Side-chain preferences of an antibody Fv against the Trp operon repressor

A glycine in a short loop between helices marked the binding site on the bacterial Trp operon repressor, offering backbone where its neighbours offered side chains. All structures were computed, and every effect described rests on a model's assessment of the interface, not on measurement.

The target sequence was: MEDGWRKELIELFASAKTKVEIKELLSVLLTPKEYEELAKRWQIVKRLIEGVPQREIKKELGASIATVTRGSREIQYGNGTFQKFYKRLEVRQTR

The starting Fv was: VH: QVQLQQSGPGLVKPSQTLSLTCTVAGGPVIKIGVLWSWIRQPAGKGLEWIGRINFNGRTWYNPSLKSRVTISVDTSKNQFSLRLSSVTAEDTAVYYCARDYRGDPGVFLRMDVWGKGTTVTVSS VL: AIRMTQSPSSLSASVGDRVTITCQASQDVNEDLNWYQQKPGKAPKLLIYVANTLHTGVPSRFSGSGFGTDFTFTISSLQPEDIATYYCQQLYYADLTFGQGTKLEIK

Predicted complex (target, then binder):
């Protein structure tokens, strides 16, 4: 994959200024199934951060064990990124 | 780094409520990605997990104890606590508090910091 | 409730021996399996989490493996300070069950 393509994708998302624009980008770039899976990945990550057992996450979300396990391992590589955004979104919800 | 200091009575009468407290030093009791557990061990026997609480106040309890257990957090004292109601001689054990830490890497929970234990005897 | 069965319940080995302890779950726990060491009169100490990852500061002679229902804990060369009781724990199901323990002694 060319480095220029990844950089341009980052610039595309960084250019969005509103939630509506983000929704439009996700809807255009992703198939409905891809969009659903991406949304579910954040729901899995939130529950993993909260300490929900993987079996309970599977039941709550209807996710495969493989998807839940991959979410756990991928957080391992994020160096605190998901925890940062979890906190940022929790602050917005409590306002 | 984080240390756990246990307190609470060592002797409790049958039918009373056992109350134990664990004071967190070297870090806040409320922190994203951290949970707090209670574990017990009867003399000469294995470990039994009692329950845990997360930073949002959600609790999980051992099904065999669930009807009698409450775990809570007191942020003003930087503590978390265990209450076990209607105790009998079968509740005699060493009680441990522990940190369920997610830390780097990832969300793989592990009990990486333990209190020294409190010996609790249930006797008339 | 999920049961965790360790084998053997006790064993004796000589310094330098390779020691193997197994943990069997009654249902699939994926890789959510931790190992702890408890020396007499002391609190348990974490050795291994997520089946095969050594906790910080744990000597490399300790290792773990497994997935699903069958897990193995190994000490590659037993040292005198390894006298302890060893516990597995599953964290896949909400009841966070410990195994019954394996008592390790030096011959």
């Amino acid at each position: 994959m060319e480095d220029g393509w990844r950089k341009e994708l980052i610039e595309l998302f960084a250019s969005a200024k509103t939630k509506v624009e983000i929704k439009e980008l996700l809807s255009v770039l992703l198939t409905p199934k891809e969009y659903e899976e991406l949304a579910k990945r954040w729901q899995i990550v939130k529950r993993l951060i909260e300490g929900v057992p993987q079996r309970e996450i599977k039941k709550e979300l209807g996710a495969s064990i493989a998807t839940v396990t991959r979410g756990s391992r991928e957080i391992q590589y994020g160096n605190g990124t998901f925890q940062k955004f979890y906190k940022r979104l929790e602050v917005r919800q409590t306002r | 780094q984080v240390q756990l200091q246990q307190s609470g009575p060592g002797l409790v009468k049958p039918s009373q409520t056992l109350s134990l407290t664990c004071t967190v030093a070297g870090g806040p009791v409320i922190k994203i990605g951290v949970l707090w557990s209670w574990i017990r061990q009867p003399a000469g026997k294995g470990l039994e997990w009692i329950g845990r609480i997360n930073f949002n106040g959600r609790t999980w309890y051992n099904p065999s104890l669930k009807s009698r257990v409450t775990i809570s957090v007191d942020t003003s004292k930087n503590q978390f606590s265990l209450r076990l109601s209607s105790v009998t001689a079968e509740d005699t054990a060493v009680y441990y508090c522990a940190r369920d830490y997610r830390g780097d890497p990832g969300v793989f929970l592990r009990m990486d910091v333990w209190g020294k234990g409190t010996t609790v005897t249930v006797s008339s | 409730a999920i049961r965790m069965t360790q084998s053997p319940s006790s064993l004796s080995a000589s310094v330098g021996d390779r020691v193997t302890i197994t943990c069997q779950a009654s249902q699939d726990v994926n890789e959510d399996l931790n190992w702890y060491q408890q020396k007499p009169g002391k609190a348990p100490k974490l050795l291994i989490y997520v089946a095969n990852t050594l906790h910080t500061g744990v000597p490399s002679r300790f290792s773990g493996s497994g997935f699903g229902t069958d897990f193995t804990f190994t000490i590659s060369s037993l040292q005198p300070e390894d006298i302890a009781t060893y516990y597995c724990q599953q964290l896949y199901y909400a009841d966070l069950t410990f195994g019954q323990g394996t008592k390790l002694e030096i011959k």

Binder residues carry H: (heavy) or L: (light) and are numbered sequentially along each chain; target residues have no prefix. Each mutant was made from, and compared with, the running best, initially the starting Fv.

After mutation of H:Val107 to Ile in CDR-H3, the binder likely bound as before. Valine had rested against Leu48, Ser72 and Ile75, whereas isoleucine met Leu48 and Thr69, apparently an even exchange. Valine was retained.

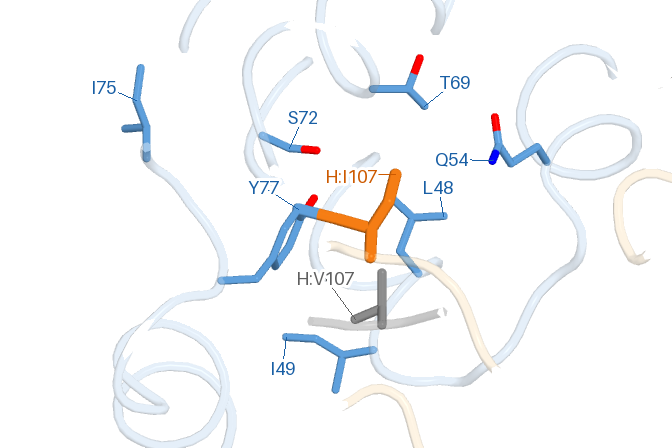
H:Val107 to Ile near Leu48, Thr69, Ser72 and Ile75, with the old side chain gray, the new orange and target residues blue. These views use one predicted model apiece and draw its polar contacts as dashes; the text follows the consensus of the predictions, so the two can differ.

Carrying H:Leu35 to Asn, H:Arg58 to Val and L:Tyr92 to Leu, the binder was probably far weaker. The original residues had respectively covered Gly51, paired with Glu56 and lain along Gln54 and Arg55. No reliable complex emerged to show which change mattered.

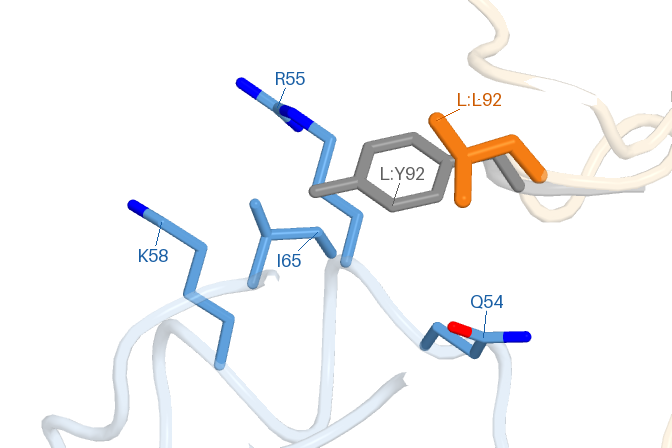
L:Tyr92 to Leu beside Gln54 and Arg55.

With H:Trp60 to Lys, H:Gly106 to Ser and H:Val107 to Phe introduced, predicted affinity fell sharply, and the binder's placement became uncertain. Lysine may have been a poor substitute for the broad ring covering Gly51, Val52 and Pro53, or the enlarged CDR-H3 residues may have crowded Ile75.

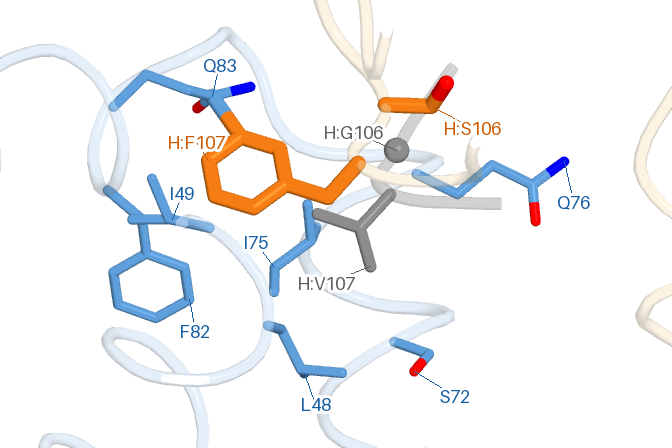
H:Val107 to Phe and H:Gly106 to Ser near Leu48, Ser72 and Ile75.

The mutant combining H:Leu35 to Glu, L:Glu31 to Asp and L:Tyr92 to Gly was expected to associate far less readily. Its geometry was unresolved, but plausible costs were a charge against Gly51, a shorter reach for the salt bridge to Arg73, and lost aromatic packing.

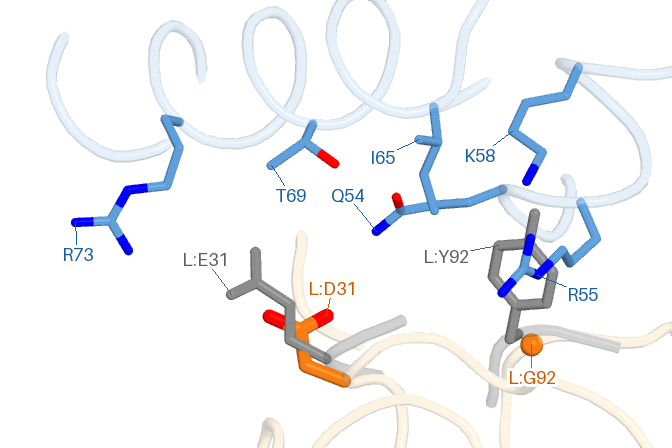
L:Tyr92 to Gly and L:Glu31 to Asp near Gln54, Arg55 and Arg73.

After mutation of H:Ile32 to Phe, H:Arg102 to Lys and L:Tyr92 to Lys, the binder likely bound much more loosely. Isoleucine had touched Tyr86 and Lys87, and arginine Ile49. The light-chain lysine might have repelled Arg55, although no dependable structure supported this.

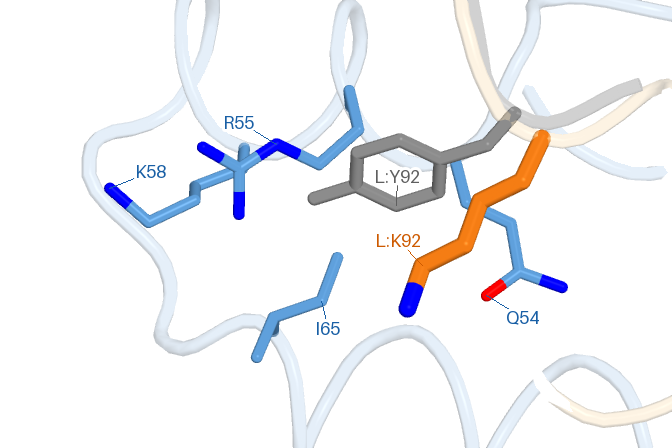
L:Tyr92 to Lys beside Arg55 and Lys58.

Carrying only H:Leu35 to Tyr in CDR-H1, the binder was probably weaker. It could not be placed reliably, but the ring may have been too bulky for the space where leucine met Gly51.

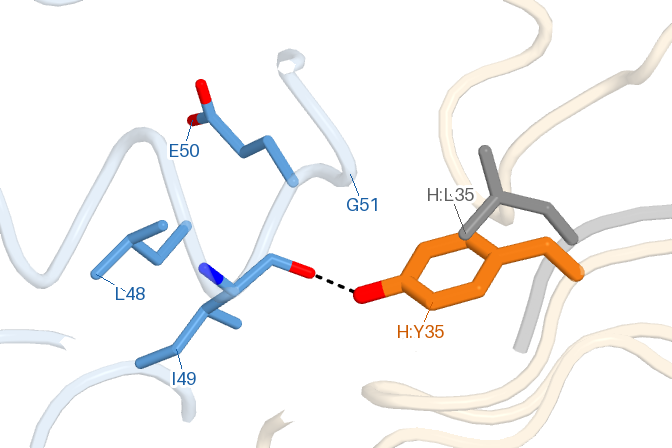
H:Leu35 to Tyr near Glu50 and Gly51.

With H:Ile32 to Met, H:Arg58 to Lys and H:Arg102 to Gln introduced, one in each heavy-chain CDR, predicted affinity rose. The flexible methionine kept Tyr86 and exchanged Lys87 for Ile49 and Gln83, while lysine preserved the Glu56 salt bridge. Where arginine had leaned on Ile49, glutamine hydrogen-bonded to the backbone of Leu48 and Ile49, plausibly suiting the exposed end of their helix. H:Phe108 also gained contact with Gln76. No mutation could be credited alone, and all three entered the running best.

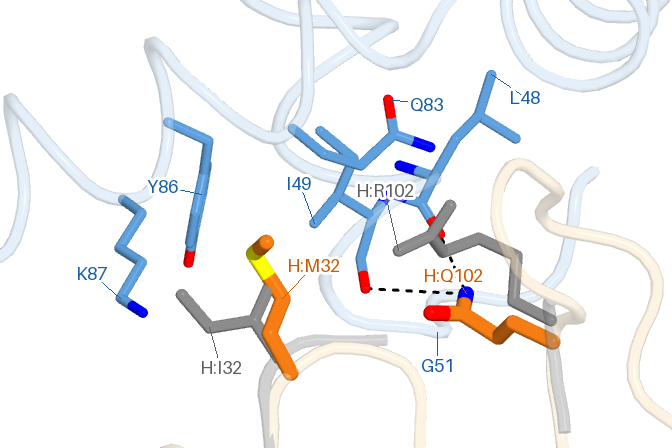
H:Ile32 to Met and H:Arg102 to Gln near Leu48, Ile49, Gln83 and Tyr86.

The mutant with H:Phe55 to Tyr, L:Leu91 to Phe and L:Tyr92 to Gln was predicted to associate less readily. In CDR-H2, tyrosine kept Tyr86 but lost Ile49 and Glu50. In CDR-L3, phenylalanine only grazed Pro53, as leucine had, and glutamine held Arg55 but gave up Gln54 and Ile65. New hydrogen bonds to Arg55, from glutamine and L:Asp28, apparently did not repay the lost packing.

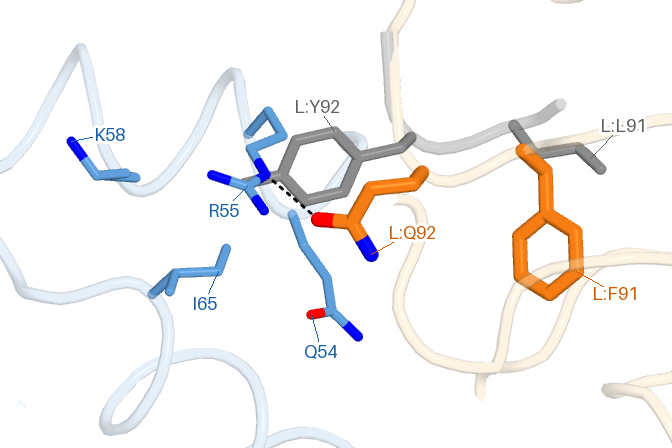
L:Tyr92 to Gln and L:Leu91 to Phe near Gln54, Arg55 and Ile65.

After mutation of H:Phe108 to Tyr in CDR-H3, binding was likely about the same. The ring stayed against Ser72 and Gln76 but left Arg73, while the H:Val107 backbone gained a hydrogen bond to Gln76. The mutation was not kept.

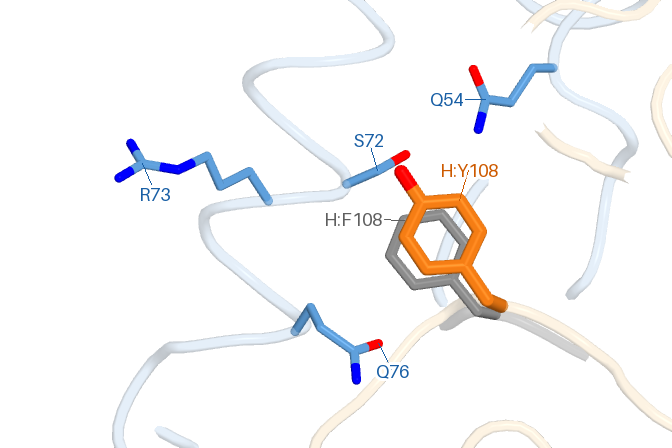
H:Phe108 to Tyr beside Ser72, Arg73 and Gln76.

Carrying H:Arg52 to Tyr, H:Asn54 to Lys and L:Tyr93 to Phe, the binder was probably far weaker, and had no trustworthy bound structure. The two CDR-H2 residues had hydrogen-bonded to the backbone of Gly51 and Glu50, and L:Tyr93 had touched Arg55. Such bonds demand precise geometry, which the replacements may have lacked.

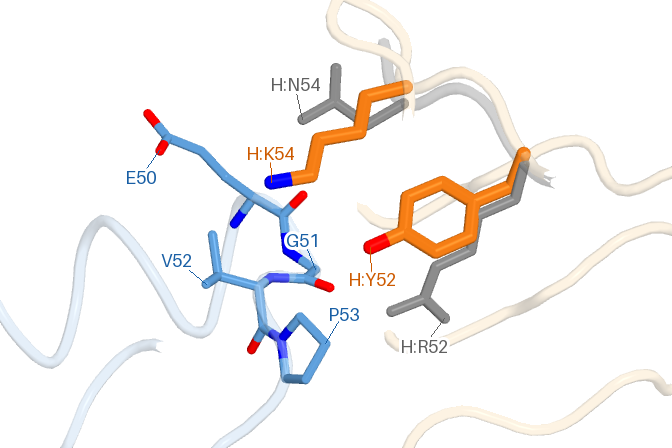
H:Asn54 to Lys and H:Arg52 to Tyr, overlaid on the earlier design's pose near Glu50 and Gly51.

With H:Pro105 to Lys introduced in CDR-H3, modelled affinity held steady. Proline had only skimmed the surface around Gly78; lysine hydrogen-bonded to Asn79 and, through its backbone, to Gln83. Loss of the salt bridge between L:Glu31 and Arg73 perhaps offset these gains, and proline stayed.

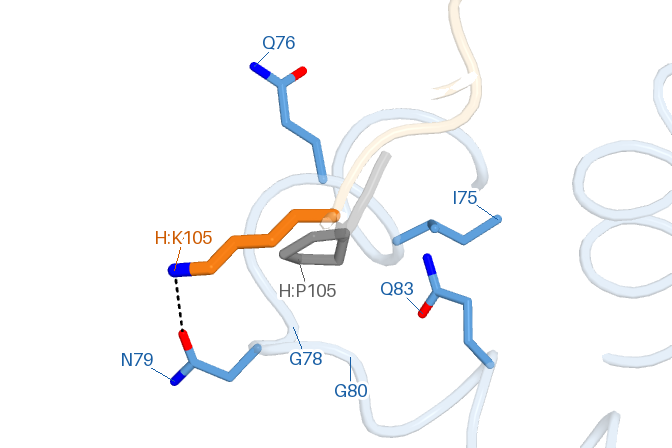
H:Pro105 to Lys near Gly78, Asn79 and Gln83.

The mutant bearing H:Phe55 to Asn, H:Phe108 to Leu and L:Asn30 to His was expected to associate far less readily. It removed the rings lying against Ile49 and Tyr86 and against Ser72 and Gln76, and replaced a hydrogen-bond partner of Thr69. Without a credible complex, the cause remained open.

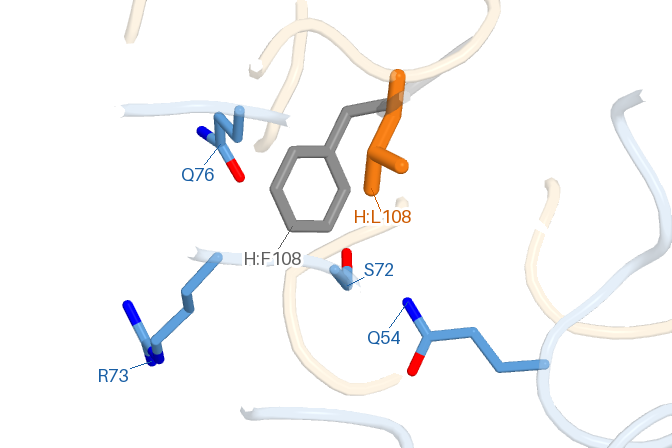
H:Phe108 to Leu beside Ser72, Arg73 and Gln76.

After mutation of H:Leu35 to Ser, H:Val107 to Arg and L:Tyr92 to Trp, the binder likely bound far more loosely. Tryptophan kept Gln54 and Arg55, though not Ile65, but neither polar replacement made lasting contact, suggesting that those positions needed nonpolar side chains. Other residues' contacts with Thr69, Ser72 and Arg73 also disappeared.

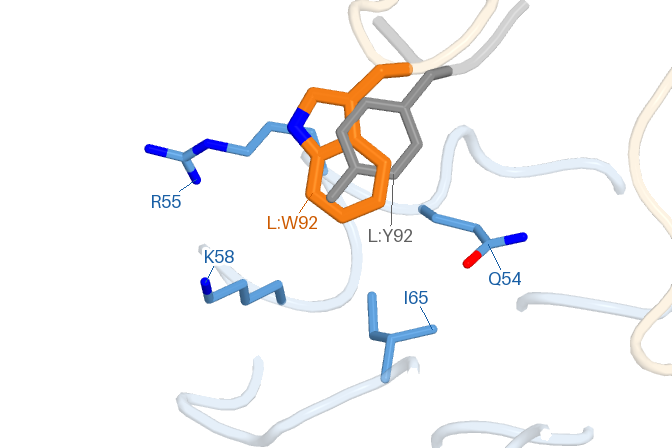
L:Tyr92 to Trp beside Gln54, Arg55 and Ile65.

Carrying H:Asn56 to Lys, H:Asp100 to Glu and L:Tyr93 to Ala, the binder was probably stronger, and became the running best. In CDR-H2, lysine traded a hydrogen bond to Tyr86 for salt bridges with Glu50 and Glu90, a plausible but unisolated source of the gain. Neither H:Asp100 nor its replacement engaged the target consistently. Alanine still touched Arg55, which gained a hydrogen bond from L:Gln27. Meanwhile H:Arg52 and H:Trp60 lost contacts with Gly51, and H:Gln102 its bond to Ile49.

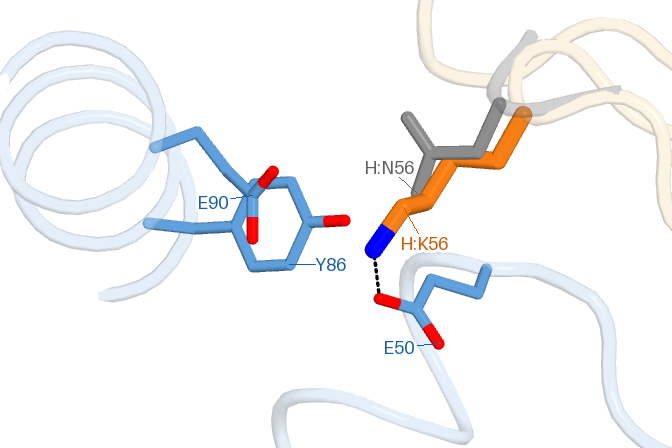
H:Asn56 to Lys near Glu50, Tyr86 and Glu90.

With L:Leu96 to Phe introduced in CDR-L3, predicted affinity rose. Leucine had made no persistent contact, whereas the larger ring reached Pro53, and aromatic faces generally pair well with proline. The hydrogen bond from H:Arg52 to the Gly51 backbone also returned. This mutation was carried forward.

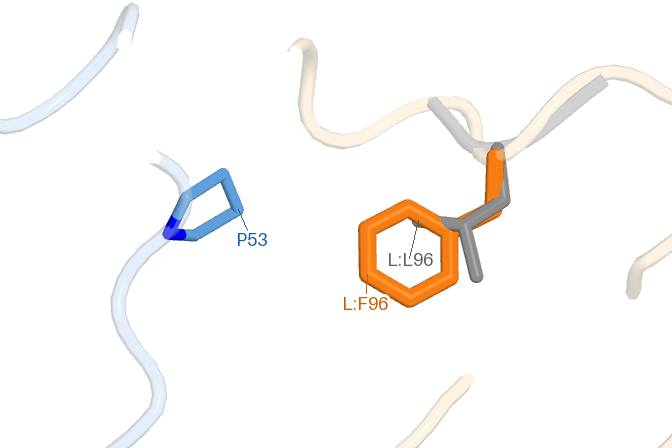
L:Leu96 to Phe beside Pro53.

The mutant with H:Leu35 to Arg, H:Lys56 to Val and H:Gln102 to Gly was predicted to associate far less readily. No convincing complex was obtained, but a bulky charge at Gly51, loss of the Glu50 and Glu90 salt bridges, and loss of the bond to Leu48 could each have contributed.

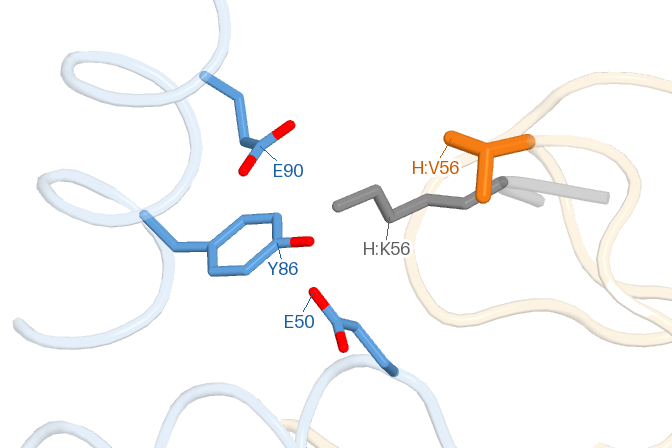
H:Lys56 to Val, overlaid on the earlier design's pose near Glu50 and Glu90.

The best design, predicted to bind far more strongly than the start, combined H:Ile32 to Met, H:Asn56 to Lys, H:Arg58 to Lys, H:Asp100 to Glu, H:Arg102 to Gln, L:Tyr93 to Ala and L:Leu96 to Phe in a confidently modelled complex.

Its sequence was: VH: QVQLQQSGPGLVKPSQTLSLTCTVAGGPVIKMGVLWSWIRQPAGKGLEWIGRINFKGKTWYNPSLKSRVTISVDTSKNQFSLRLSSVTAEDTAVYYCAREYQGDPGVFLRMDVWGKGTTVTVSS VL: AIRMTQSPSSLSASVGDRVTITCQASQDVNEDLNWYQQKPGKAPKLLIYVANTLHTGVPSRFSGSGFGTDFTFTISSLQPEDIATYYCQQLYAADFTFGQGTKLEIK

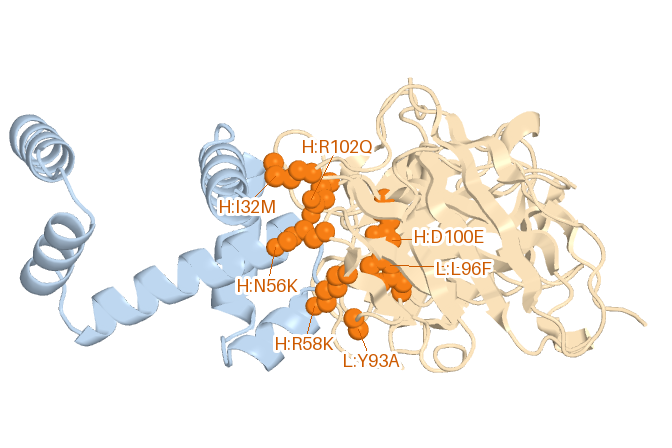
The final complex, with the target pale blue, the binder pale orange and side chains differing from the start as orange spheres.

Overall, the predictions favored a binder that enclosed the Gly51 to Pro53 loop, with an aliphatic side chain at H:35 and aromatics at H:60 and L:96, the last being the only gain traced to a single mutation. Hydrogen-bond donors at H:52, H:54 and H:102 met the target's backbone, and lysines at H:56 and H:58 matched its glutamates. Around these, the favored design packed a flexible nonpolar residue at H:32, valine at H:107 (where isoleucine was tolerated), and aromatic rings at H:55, H:108 and L:92, while L:93 needed no ring. The predictions argued against tyrosine at H:35 and, less certainly because the mutations came in groups, against polar or charged residues there, large residues at H:107, and replacement of H:Phe55, H:Trp60, L:Tyr92 or the backbone-binding pair H:Arg52 and H:Asn54.